Researcher: The target is ribosome-associated translation inhibitor RaiA from Flavobacteriales.

Target sequence: MQMQIHSIHFDADARLLEFVEHKVGKLNTFHDQIISCEVFLRVEKSDDRDNKVSEVKIHVPGADFFAKRKAPSFEAGIDEVVEAIRRQIRKQKTARLATA

Starting minibinder: SLSEFLEDQAEQFELSLAAIKRMKNPKPYLPQLAKVLERNFQIYEDASAASGGEHKEALKAFEKRLDKNWDAFEALWDANQ

The two are predicted to dock like this:
């Protein structure tokens, strides 16, 4: 799996990048055909504490999976995004098996 | 309530899984069971989008239950190929 992490208008420290690589990399355990992964991290100007935006796009043969979440931290947002994408992967698989 | 609805949907799948698992030949019923599970994933997506952050605990509980149910379904599917 090829992974690109983009921090938009801020510098992500090594601990954050390592966390993202680890959590997003776990998606390989749910899908063995992931070609590439793009991660976008940014901070929005907001009245809310939930101003850290995490977005992940996953490319597999024949499909793309996408999730975006706002959270108080990038780590919390990435956790939510990864879970959302895992559910999309499983939903697609159930839909295929339902027609088998 | 949303929580009760989600619990009922997960339970209906689990009861169907248990019944099919006890059959001598589960294989013909596995595509229908997959369809029920796919509908539960769709229910989760729809409820999450509509809530806008409300019902976070009920949705998280349903999500965990779906993951467990997927694992059980995958095992049953693989055993009957």
């Amino acid at each position: 799996m090829q992974m690109q992490i983009h921090s938009i208008h801020f510098d992500a420290d090594a601990r954050l990048l390592e966390f993202v690589e680890h959590k997003v990399g776990k998606l390989n355990t749910f899908h063995d055909q992931i070609i590439s992964c793009e991660v976008f991290l940014r901070v929005e100007k907001s009245d809310d504490r939930d101003n850290k935006v995490s977005e992940v796009k996953i490319h597999v043969p024949g499909a793309d999976f996408f999730a975006k979440r706002k959270a108080p931290s990038f780590e919390a947002g990435i956790d939510e995004v990864v879970e959302a994408i895992r559910r999309q992967i499983r939903k697609q698989k159930t839909a295929r098996l339902a027609t088998a | 309530s949303l929580s009760e609805f989600l619990e009922d949907q997960a339970e209906q799948f689990e009861l169907s899984l248990a019944a099919i698992k006890r059959m001598k030949n589960p294989k013909p019923y596995l595509p229908q069971l997959a369809k029920v599970l796919e509908r539960n994933f769709q229910i989760y997506e729809d409820a999450s989008a509509a809530s806008g952050g409300e019902h976070k605990e009920a949705l998280k509980a349903f999500e965990k239950r779906l993951d467990k149910n997927w694992d059980a379904f995958e095992a049953l599917w693989d055993a009957n190929q």

Modeller: Every structure and binding outcome here comes from computation rather than experiment.

Researcher: What does E63D, in the binder's third helix, do?

Modeller: It is predicted to boost binding, so this candidate becomes the reference, the design that further mutations build on and are compared with. Glu63 lies against the target's Arg87 and forms a salt bridge with it, but is also near the target's negatively charged Glu83. The shorter Asp63 keeps the bridge and may ease that repulsion. Binder Lys35 also gains contact with target Ala98.

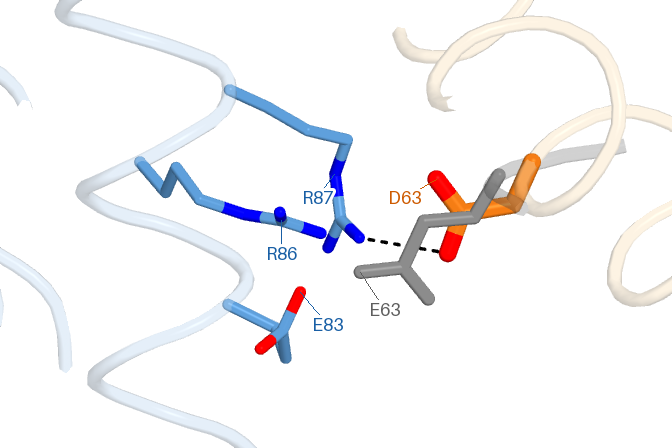
E63D, with the old side chain in gray, the new one in orange, and target Glu83, Arg86 and Arg87 in blue. In every panel, a dashed line is a polar contact in that particular model; a bond that most other predictions lack is treated as absent in the text.

Researcher: And W77F, farther along that helix?

Modeller: This candidate is expected to be a weaker binder, so Trp77 stays. Both rings touch target Leu97, though the smaller one may cover it less well. Salt bridges also rearrange: target Lys91 trades binder Glu38 for Glu45, and target Arg90 trades binder Asp71 for Asp63.

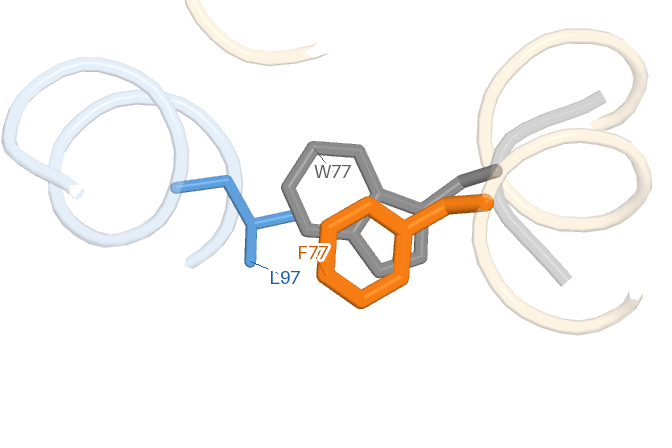
W77F beside target Leu97.

Researcher: What about D67I, also in the third helix?

Modeller: It is predicted to diminish binding sharply. Asp67, although near target Glu83, forms salt bridges with target Arg86 and Arg90. With isoleucine, no reliable bound arrangement emerges, plausibly because a hydrocarbon side chain cannot pair with those arginines. Asp67 is retained.

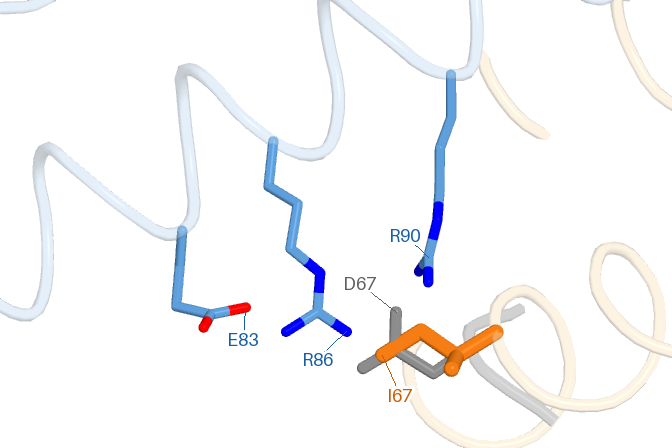
D67I with target Glu83, Arg86 and Arg90.

Researcher: How does Y44I, in the second helix, fare?

Modeller: A weaker binder is expected, and Tyr44 remains. Either side chain rests against target Arg87, but a flat ring may suit arginine's flat charged group better. Binder Phe41 picks up contact with Arg87, while target Lys91 loses its bridge to binder Glu38 and its contact with binder Glu45.

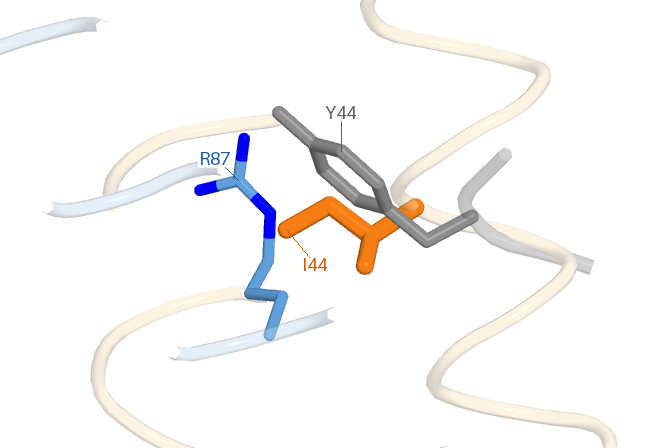
Y44I beside target Arg87.

Researcher: What happens with F41Q, a turn earlier?

Modeller: The mutation is predicted to diminish binding greatly and is dropped. Phe41 lies against target Arg90, Lys91 and Thr94, whereas the glutamine candidate cannot be placed with confidence. Arginine and lysine have long hydrocarbon stems, which probably suit a large ring better than a flexible, polar amide.

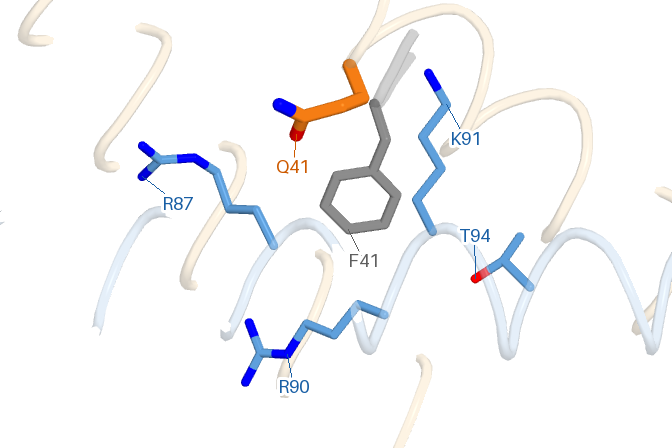
F41Q with target Arg87, Arg90, Lys91 and Thr94.

Researcher: And F41D at the same position?

Modeller: Predicted binding is about unchanged, and the reference stands. However, the binder sits differently, and Asp41 has no consistent target contact in place of the ring's contacts with Arg90, Lys91 and Thr94. The contacts do not explain the tie, and it does not show that aspartate can do the ring's job.

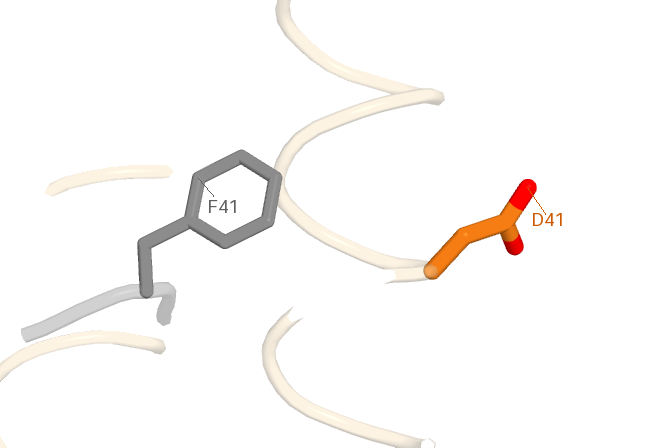
F41D, with the old binder laid onto the new pose.

Researcher: What does F41H give?

Modeller: It is expected to be a far weaker binder, so Phe41 stays. No dependable complex is modelled. Histidine is aromatic, but may be too small and polar to replace phenylalanine against target Arg90, Lys91 and Thr94.

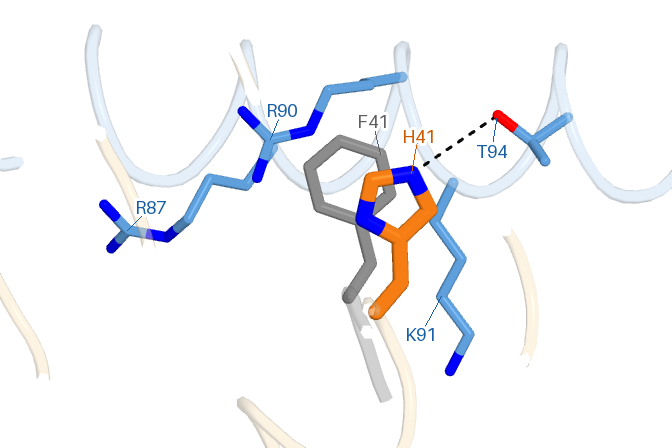
F41H with target Arg87, Arg90, Lys91 and Thr94.

Researcher: Back in the third helix, what about D63P?

Modeller: Proline is predicted to diminish binding severely, and Asp63 is kept. The aspartate bridges to target Arg87, while the proline candidate has no convincing placement. Proline removes the charge and lacks the backbone hydrogen that helps hold a helix together, and either could matter.

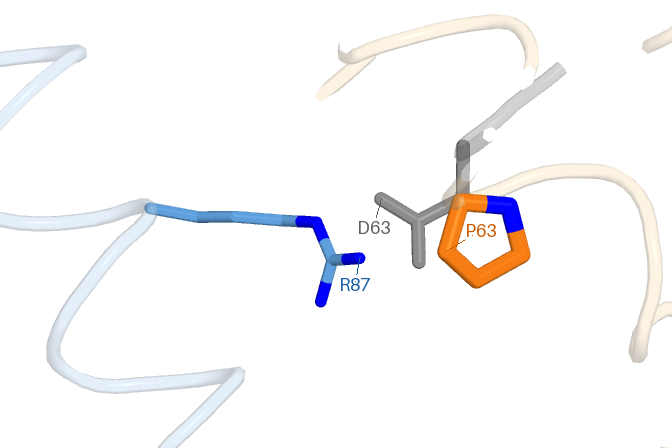
D63P beside target Arg87.

Researcher: How does W77I compare with the reference?

Modeller: A much weaker binder is expected, so it is set aside. Trp77 contacts target Leu97, but with isoleucine the binder's position becomes uncertain. Being hydrophobic seems insufficient here: a short, branched side chain may lack the reach and surface of tryptophan.

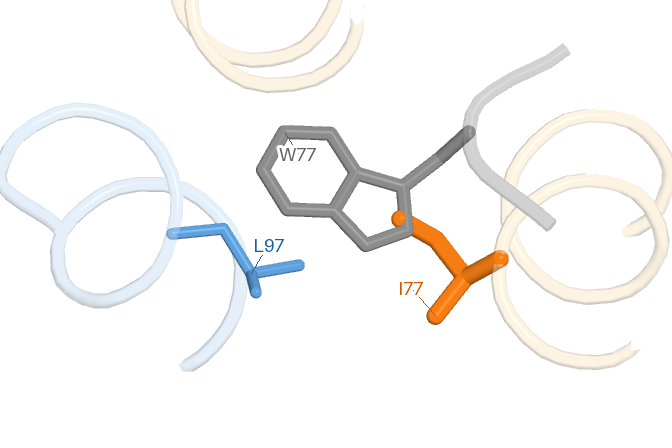
W77I beside target Leu97.

Researcher: And W70D, in the same helix?

Modeller: This mutation is predicted to diminish binding drastically and is not carried forward. Trp70 nestles against target Arg90, Lys93 and Thr94, and with aspartate there is no trustworthy model of the complex. Despite the positive charges nearby, this spot appears to need a broad surface more than an opposite charge.

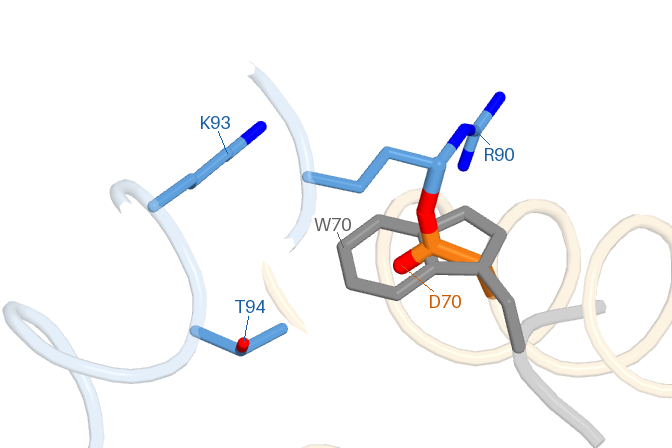
W70D with target Arg90, Lys93 and Thr94.

Researcher: What does F41Y do in the second helix?

Modeller: The candidate is expected to be a stronger binder and becomes the reference, carrying E63D and F41Y. The ring still meets target Arg90 and Lys91, but exchanges Thr94 for Arg87. Tyrosine keeps the six-membered ring that glutamine, aspartate and histidine lack, and its hydroxyl may suit the charged surroundings. The predicted gain comes even though binder Glu38 loses its salt bridge to target Lys91.

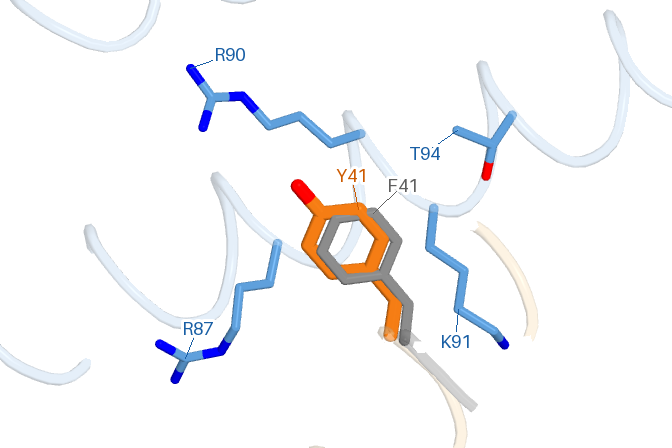
F41Y with target Arg87, Arg90, Lys91 and Thr94.

Researcher: What about W70F in the third helix?

Modeller: It is predicted to boost binding and joins E63D and F41Y in the reference. Phe70 touches the same target residues as tryptophan, namely Arg90, Lys93 and Thr94, so the contacts alone do not explain the gain. Unlike aspartate, it preserves an aromatic face, and perhaps the smaller ring fits more comfortably.

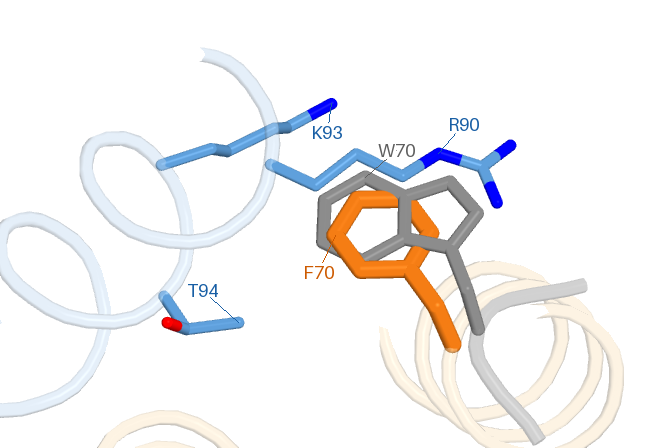
W70F with target Arg90, Lys93 and Thr94.

Researcher: How does E38L, in the second helix, turn out?

Modeller: It is expected to bind about as well, so the reference keeps Glu38. Glutamate touches target Lys91, Thr94 and Ala95, and leucine retains Lys91 and Ala95. Binder Pro31, Gln42 and Phe70 also lose their packing against target Ala98, Lys91 and Thr94, respectively, with no evident net cost.

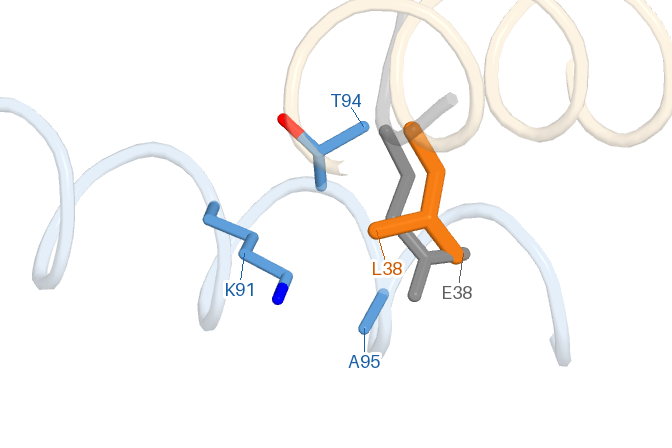
E38L with target Lys91, Thr94 and Ala95.

Researcher: And A49E, later in that helix?

Modeller: Little change in binding is predicted, and Ala49 stays. Neither alanine nor glutamate makes lasting contact with the target, so the added negative charge apparently finds no partner.

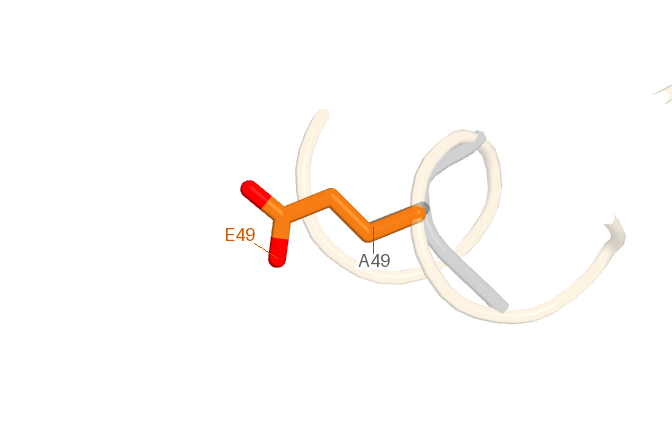
A close-up of A49E on the binder.

Researcher: What happens with W77M in the third helix?

Modeller: Methionine is predicted to diminish binding, so Trp77 remains. In this reference, tryptophan reaches both Leu97 and Ala100 of the target, while methionine reaches only Leu97. Together with phenylalanine and isoleucine, this suggests that the position benefits from tryptophan's large surface.

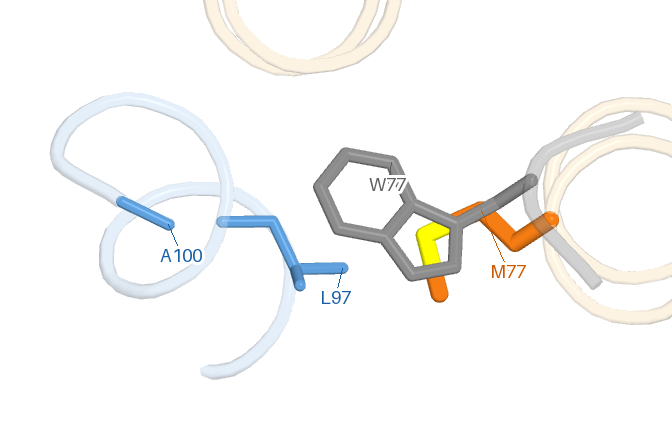
W77M with target Leu97 and Ala100.

Researcher: And E38Y in the second helix?

Modeller: A comparable binder is expected, leaving the reference as it is. Like leucine, tyrosine keeps glutamate's contacts with target Lys91 and Ala95 and loses Thr94. The position seems to tolerate quite different side chains.

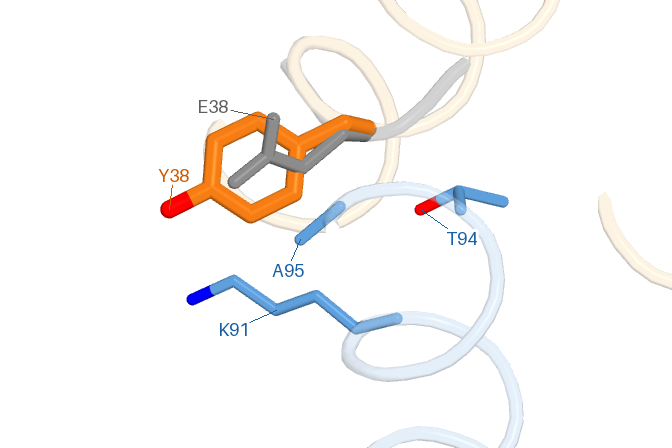
E38Y with target Lys91, Thr94 and Ala95.

Researcher: Which candidate is best overall?

Modeller: The one combining E63D, F41Y and W70F. It is expected to be a far stronger binder than the start, and its interface is modelled with confidence.

Its sequence is: SLSEFLEDQAEQFELSLAAIKRMKNPKPYLPQLAKVLERNYQIYEDASAASGGEHKEALKAFDKRLDKNFDAFEALWDANQ

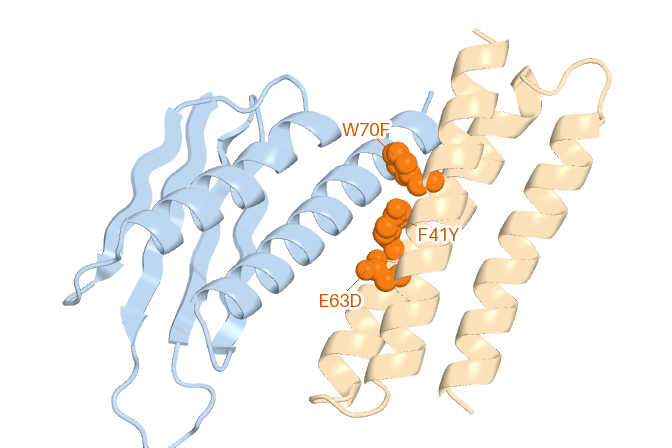
The whole final complex, with the target pale blue, the binder pale orange, and the E63D, F41Y and W70F side chains as orange spheres.

Researcher: What does this target want from a binder?

Modeller: The predictions favor aromatic rings laid along the target's positively charged helix, with acidic residues placed to meet its charges. Binder Tyr41, Tyr44 and Phe70 cover the stretch from target Arg87 to Thr94, and binder Trp77 covers Leu97 and Ala100. Among the variants compared, tyrosine does best at 41 and 44, phenylalanine at 70 and tryptophan at 77.

They also favor aspartate at binder positions 63 and 67, which between them bridge to target Arg86, Arg87 and Arg90. Asp63 is near target Glu83 in the final model, so reduced repulsion is only a tentative explanation for its advantage. Binder Glu45, Asp71 and Glu74 pair with target Lys91, Arg90 and Lys93, respectively, though no mutation tests them.

Binder positions 38 and 49 tolerate the mutations examined without benefit. The predictions argue against proline at 63, isoleucine at 44 or 67, glutamine or histidine at 41, aspartate at 70, and smaller side chains at 77.